Side-chain edits in a minibinder against anthranilate synthase

Target, anthranilate synthase from Gallaecimonas (possibly a single domain): MIVLLDNLDSFTYNLVDDCRRLGEEVVVYRNTVSADTVLGKLAANPGAVLLLSPGPGNPGQAGNLLAVLKQALGRYPVLGICLGHQALVEVCGGSLKRSPLPRHGKAFRLAIAQHALFAGMGDAPMVGRYHSLVADQVPACLQVLAESEQQVMAVSHQSAPAIGLQFHPESLLTRDGHRLLTNALALLRGAR

Starting minibinder, 94 residues: GKKRYKVEFSDEKPRLFLRVVKIKPGEPVSVSSVDVTKDEFIKVFEEKQDLITKVEESEDGFTAAFIYEDEDGNEIILAIRAENKNTRITVKEV

Folding the sequences together gives this model.
């Protein structure tokens, strides 16, 4: 099961399609629902992953995103995409900045670490980027797994099942997006 | 949207589907998908072109999203999506 927190992006539901094609049941809540509602659904469904969607603005402007994430982190598996990744960085004590190279709807190659997240994707995967904010300071509890243009593109929490992706695995520009989502969900569920 | 688009398919048979998201205040979000024919895909895209909020295209696919309100006042997020490894979908600005 995937519990998706929707941060009001028009293409958020491409993530729903992709997750369903992987065989996942998906439950969607708008970011206006209480944290108790989301946490209650996670608690009732062992092995459920909290998926934090893309969205406009910054994490503090995204309804109950930070409240949900603060209570879920360390208790439930978390995957954060774009805005959701930025929320993960902030909740872990990091900071965000405006990107010196904002990108909207362009494909870029990742510089990747040797990590199971990228299994079967080659040396420099292509990804779609749609962001004007990026991580400024990444705290020690987050391992940096990928960069593009010297900007952090993927992180993994050192001690909790949490992954953040600054890029969009659901984008058509991310050709290996289904493999990446498969790898991420397996890692978050303790497969490695 | 501000731009008008015309969708052109190659001779390939892409996988085409329609996703309907229905948001009704006080209820869970409803998400459904159905496979559609090429003619149904074109008809939906052309009829709702003025409501386009986002378009994405590549050599391997096409997605367009539309937002509108139904007769009962519910928010509808409609998406049409075409997928095929060997299909080229060209979107022209008209």
């Amino acid at each position: 099961m995937i519990v998706l927190l929707d941060n009001l992006d028009s293409f958020t539901y491409n993530l729903v399609d992709d997750c369903r094609r992987l065989g996942e049941e998906v439950v969607v809540y708008r970011n206006t629902v209480s944290a108790d509602t989301v946490l209650g659904k996670l608690a009732a469904n062992p092995g459920a992953v909290l998926l934090l969607s893309p969205g406009p603005g910054n994490p503090g402007q995204a309804g109950n995103l930070l409240a949900v994430l603060k209570q879920a982190l360390g208790r439930y598996p978390v995957l954060g995409i774009c805005l959701g990744h930025q929320a993960l960085v902030e909740v872990c004590g990091g900071s965000l900045k405006r990107s010196p190279l904002p990108r909207h709807g362009k494909a870029f190659r990742l510089a990747i670490a040797q990590h199971a997240l990228f299994a079967g994707m080659g040396d420099a995967p292509m990804v779609g980027r749609y962001h004007s904010l990026v991580a400024d300071q990444v705290p020690a509890c987050l391992q940096v797994l990928a960069e593009s243009e010297q900007q952090v593109m993927a992180v993994s929490h050192q001690s909790a099942p949490a992954i953040g992706l600054q890029f969009h695995p659901e984008s058509l520009l991310t050709r290996d997006g289904h493999r990446l989502l498969t790898n991420a969900l397996a890692l978050l569920r303790g497969a490695r | 949207g501000k731009k008008r688009y015309k969708v052109e398919f190659s001779d390939e048979k892409p996988r085409l589907f329609l996703r309907v998201v229905k948001i009704k205040p006080g209820e869970p979000v409803s998400v459904s998908s159905v496979d559609v024919t090429k003619d149904e895909f074109i008809k939906v895209f052309e009829e709702k072109q003025d409501l386009i909020t986002k378009v994405e295209e590549s050599e391997d696919g096409f997605t367009a999203a539309f937002i509108y309100e139904d007769e009962d006042g519910n928010e509808i997020i409609l998406a049409i999506r075409a997928e095929n490894k060997n299909t080229r979908i060209t979107v022209k600005e008209v």

The site centered on a helical stretch of the target bearing aromatic F11 and Y13, polar N14, and charged D17, D18, R20 and R21. Target R30, Y130 and L172 lay around it, and the binder met this surface mainly with its strands. All structures and outcomes here came from computation, and none was measured in an experiment.

Each candidate was compared with its parent, the best design up to that point. Edits always refer to binder residues.

1. Variant S58W behaved as a compromised binder in the prediction. Serine in this loop had only grazed target L172 and L173, whereas tryptophan lay against target Y130. The binder shifted, and its E56 lost a hydrogen bond to that tyrosine, suggesting that the large ring was accommodated at the expense of existing contacts.

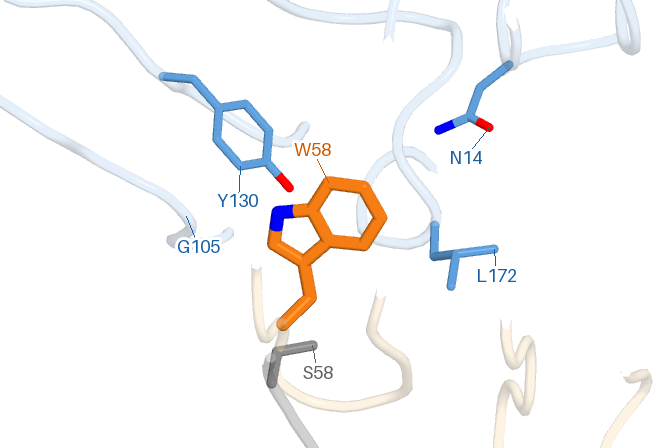
S58W near target Y130 and L172, with the old binder laid onto the new pose, the old side chain gray, the new one orange and target residues blue. These views use one predicted model apiece and draw its polar contacts as dashes; some don't hold up in repeat predictions, and the text doesn't count them.

2. The R19I variant was predicted to bind about as strongly as the parent. On strand 2, arginine had formed a salt bridge with target D17 and hydrogen bonds to target N14 and the Y13 backbone. Isoleucine gave these up but packed against the same residues, so the polar bonds appeared dispensable. The parent was kept.

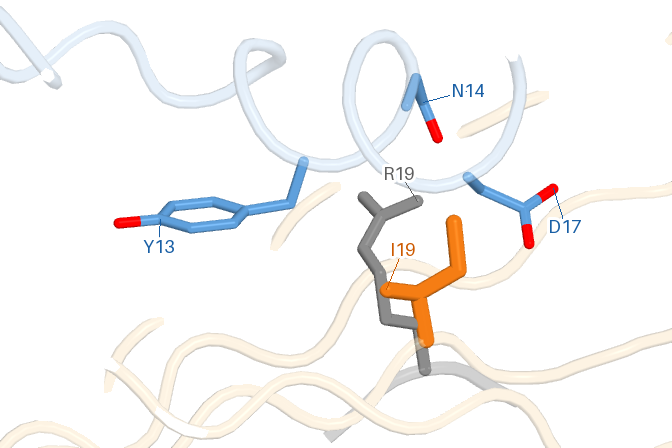
R19I beside target Y13, N14 and D17.

3. With I77N, predicted affinity was retained. Asparagine on strand 6 rested against target Y13 as isoleucine had, which suggested that this contact could tolerate a polar group of similar size. The edit was not carried forward.

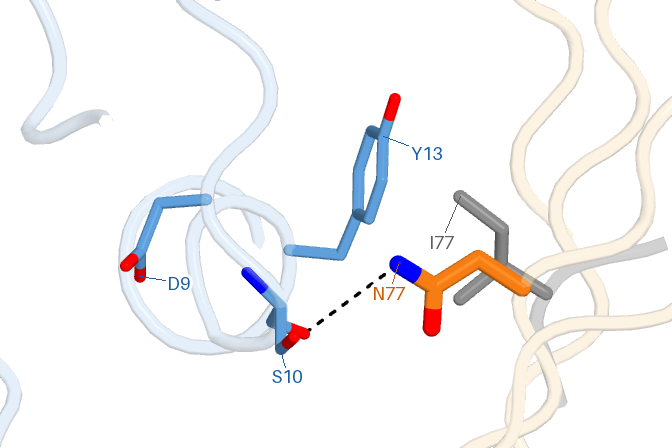
I77N with target D9, S10 and Y13.

4. The candidate combining R19M, K54D and E56D behaved as a severely compromised binder in the model. In the parent, binder R19 had paired with target D17. On strand 4, K54 had paired with target D9, and E56 had hydrogen-bonded to target Y130, S171 and the L172 backbone. The candidate could not be placed reliably, so its contacts were unknown. Aspartate might have repelled target D9 from position 54 or fallen short at 56, but neither edit was isolated.

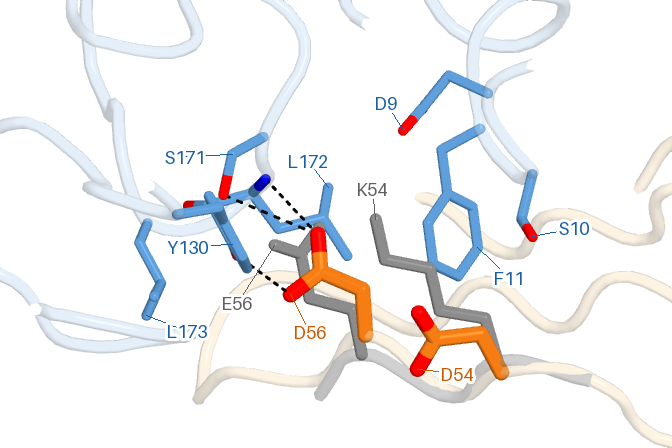
K54D and E56D near target D9, F11, Y130 and S171.

5. The K54R variant seemed, by computation, to bind about as strongly as the parent. Arginine preserved the salt bridge to target D9 and the packing against F11, and also reached target Y130. The extra contact brought no evident benefit, and lysine stayed.

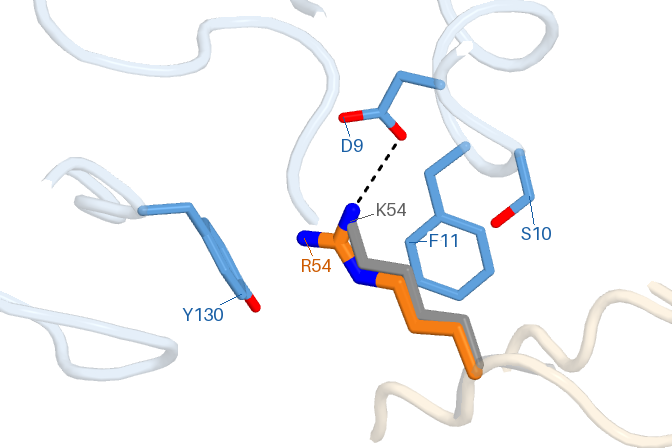
K54R with target D9, F11 and Y130.

6. With F17R, R19I and T63S, predicted affinity improved greatly. On strand 2, R17 kept phenylalanine's packing against target D17 and R21 and added a salt bridge to D17, despite the like charge of R21 nearby. Binder I19 lay against target Y13 and D17. On strand 5, S63 kept threonine's contact with target F11, reached L172 and hydrogen-bonded to N14. Binder R81 also gained a salt bridge to target D17. Since R19I alone had been neutral, the gain probably required at least one of the other edits. This candidate became the parent.

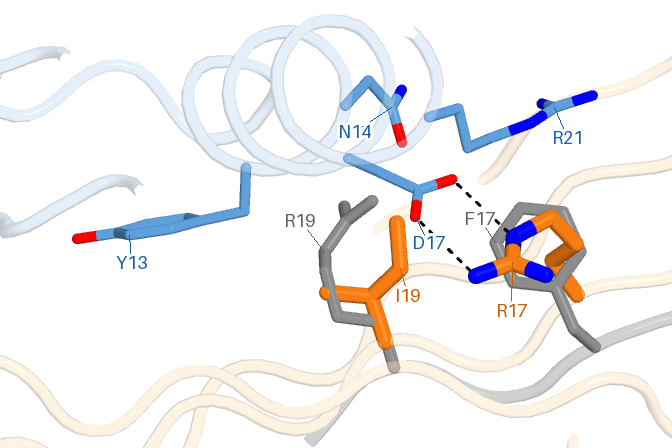
F17R and R19I facing target Y13, N14, D17 and R21.

7. Variant K54Q was modelled as a binder equivalent to its parent. Glutamine lost the salt bridge to target D9 but still packed against target F11, so a positive charge seemed unnecessary here. The edit was not adopted.

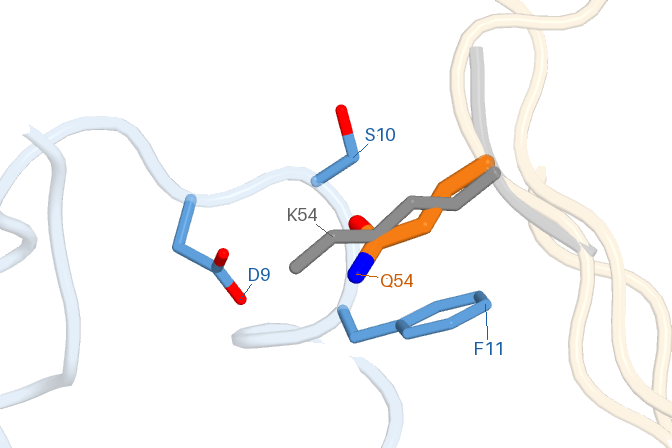
K54Q beside target D9, S10 and F11.

8. The candidate with G61F, R81H and E83D was predicted to bind far less strongly than the parent. Binder G61 had just brushed target L172, R81 on strand 6 had formed salt bridges with target D17 and D18, and loop residue E83 had paired with target R21. No dependable pose emerged. Shorter side chains at 81 and 83 may have broken this charge network, although the added bulk at 61 could also have been responsible.

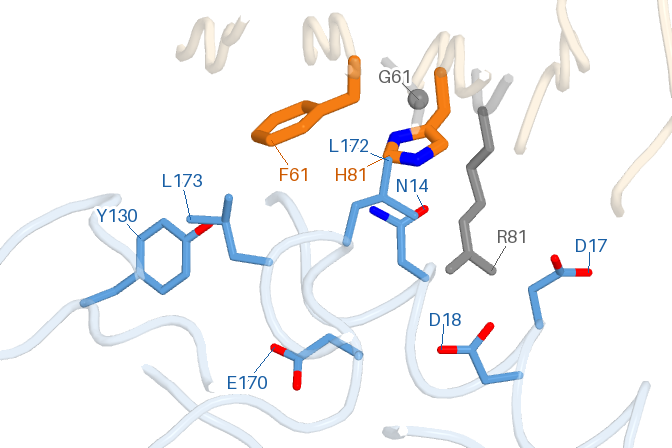
G61F and R81H with target D17, D18, Y130 and L172.

9. With G61R, predicted affinity diminished. Arginine packed against target L172 more fully than the loop glycine had, but brought its positive charge close to target R175. Repulsion, or the loss of glycine's backbone freedom, may have outweighed the packing.

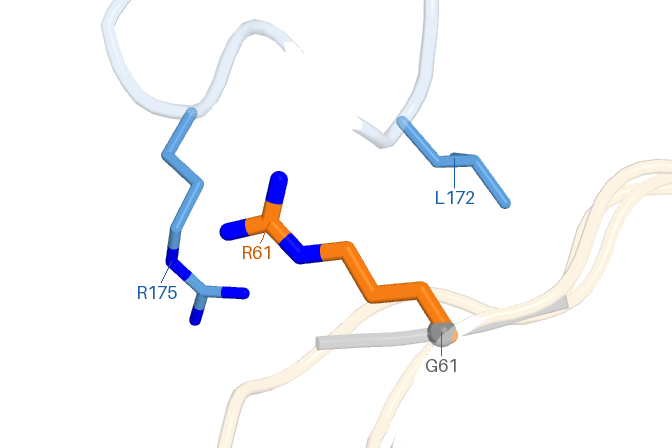
G61R near target L172 and R175.

10. The variant carrying R17K, V29I and E75Q behaved as a much poorer binder in the prediction. Lysine kept the salt bridge to target D17 but lost arginine's packing against D17 and R21. On strand 3, I29 still touched target Y13, V28 and R30 but lacked valine's backbone hydrogen bond to V28. On strand 6, Q75 reduced a salt bridge with target R30 to a hydrogen bond. Each conservative edit thus gave something up, and the losses may have accumulated.

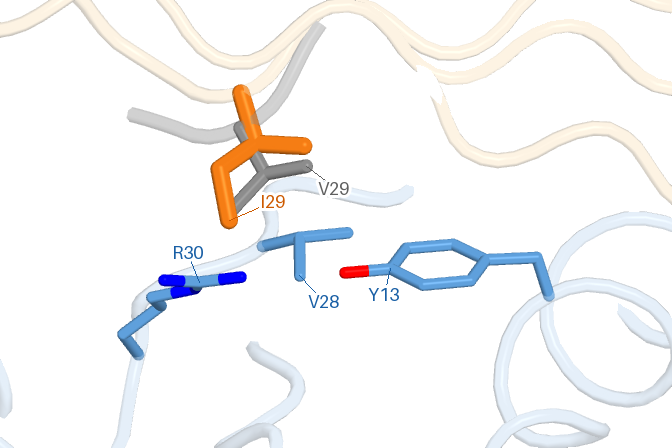
V29I against target Y13, V28 and R30.

11. The candidate with I19A, E59Y and I77L was expected from the model to bind less strongly than the parent. Alanine lost isoleucine's packing against target Y13 and D17. In the loop, Y59 gave up a salt bridge to target R175 and found no lasting partner. Binder L77 kept target Y13 and added S10. The losses at 19 and 59 were plausible causes but could not be separated.

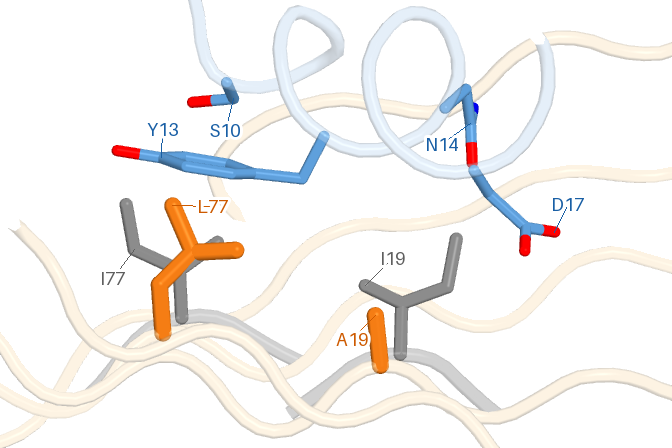
I19A and I77L with target S10, Y13, N14 and D17.

12. With R17M, computed affinity fell below that of the parent. Methionine only skimmed target D17, losing arginine's salt bridge there and its packing against target R21. A long but neutral side chain apparently could not substitute.

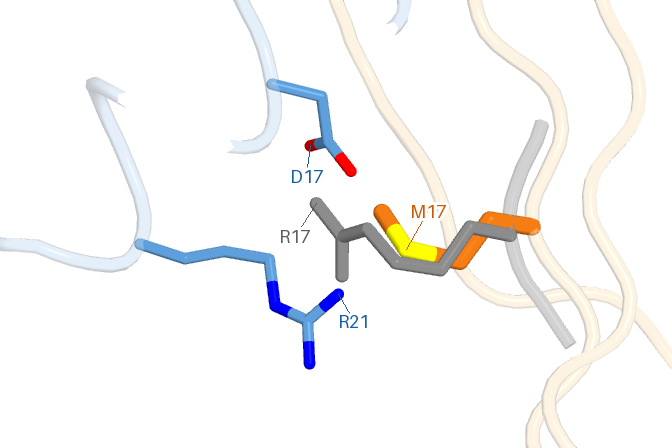
R17M beside target D17 and R21.

13. Variant V21L behaved as a weaker binder in the model. Leucine on strand 2 still met target Y13, but binder V29 and V31 lost contact with that ring, and V31 lost its backbone hydrogen bond to target R20. Despite new contacts elsewhere, the larger side chain seemed to unsettle its neighbors.

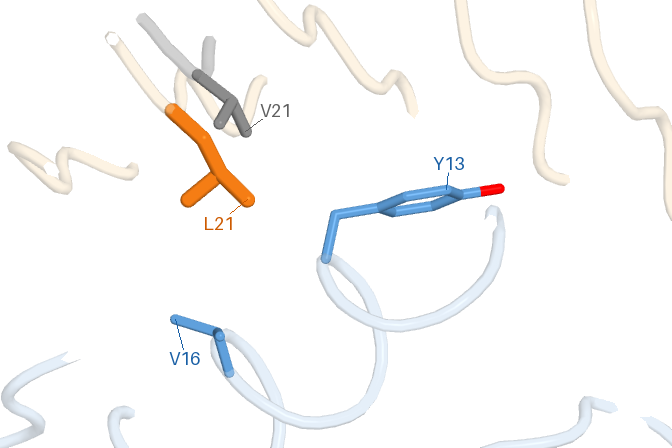
V21L with target Y13 and V16.

14. The A79V variant was predicted to bind more strongly than the parent. Alanine on strand 6 had scarcely reached target N14, whereas valine packed against target F11. Covering more of this hydrophobic ring probably outweighed the losses elsewhere, including the hydrogen bond from binder T53 to target S10. The edit was carried forward.

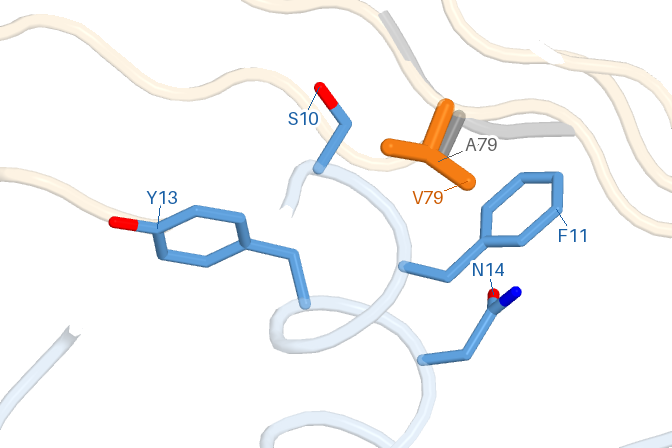
A79V among target S10, F11, Y13 and N14.

15. With P28Y, predicted affinity improved over the parent. The loop proline had rested against target Y29, yet tyrosine made no persistent target contact, so local contacts did not explain the gain. The effect may have been indirect: the pose shifted, binder R17 regained packing against target R21, and binder E56 hydrogen-bonded to target S10. This candidate became the parent.

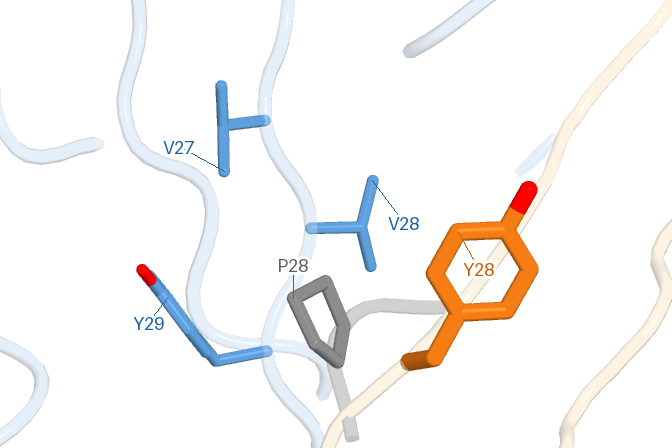
P28Y near target V27, V28 and Y29.

16. The variant with I23V, E27D and A65I behaved as a severely compromised binder in the prediction. On strand 2, V23 kept contact with target R30. Loop residue 27 exchanged target V33 and T37 for R30 and T32, while residue 65 on strand 5 moved from target F11 to S10. The pose shifted, and binder I19 lost its packing against target Y13 and N14. This rearrangement may have been the cost, but no single edit could be blamed.

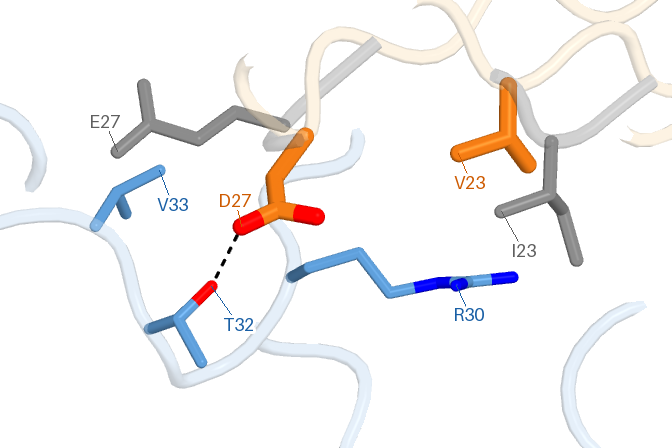
I23V and E27D near target R30, T32 and V33, with the old binder laid onto the new pose.

The best design was candidate 15, which carried F17R, R19I, P28Y, T63S and A79V. Its interface was modelled with confidence, and it was predicted to bind far better than the start.

Final sequence: GKKRYKVEFSDEKPRLRLIVVKIKPGEYVSVSSVDVTKDEFIKVFEEKQDLITKVEESEDGFSAAFIYEDEDGNEIILVIRAENKNTRITVKEV

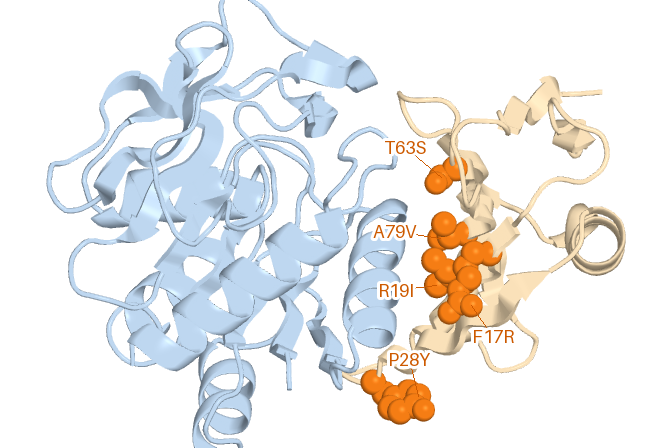
The final complex, with the target pale blue, the binder pale orange and side chains that differ from the start as orange spheres.

Against this target, the predictions favored compact hydrophobic side chains around the aromatic residues: binder I19, V21, V29 and V31 on target Y13, and binder A65 and V79 on target F11. Nearby, a small polar S63 hydrogen-bonded to target N14. The favored design also matched the target's charges, with binder R17 and R81 facing target D17, R81 also reaching D18, and binder E75 and E83 facing target R30 and R21. Of these pairings, only the one at position 17 was tested alone. Tyrosine was preferred to proline at binder position 28, while 54 and 77 tolerated neutral polar residues.

The predictions argued against leucine at binder position 21, methionine in place of arginine at 17, tryptophan at 58 and arginine at 61. They also disfavored combinations that shortened or neutralized charged interface residues, even when each edit looked conservative.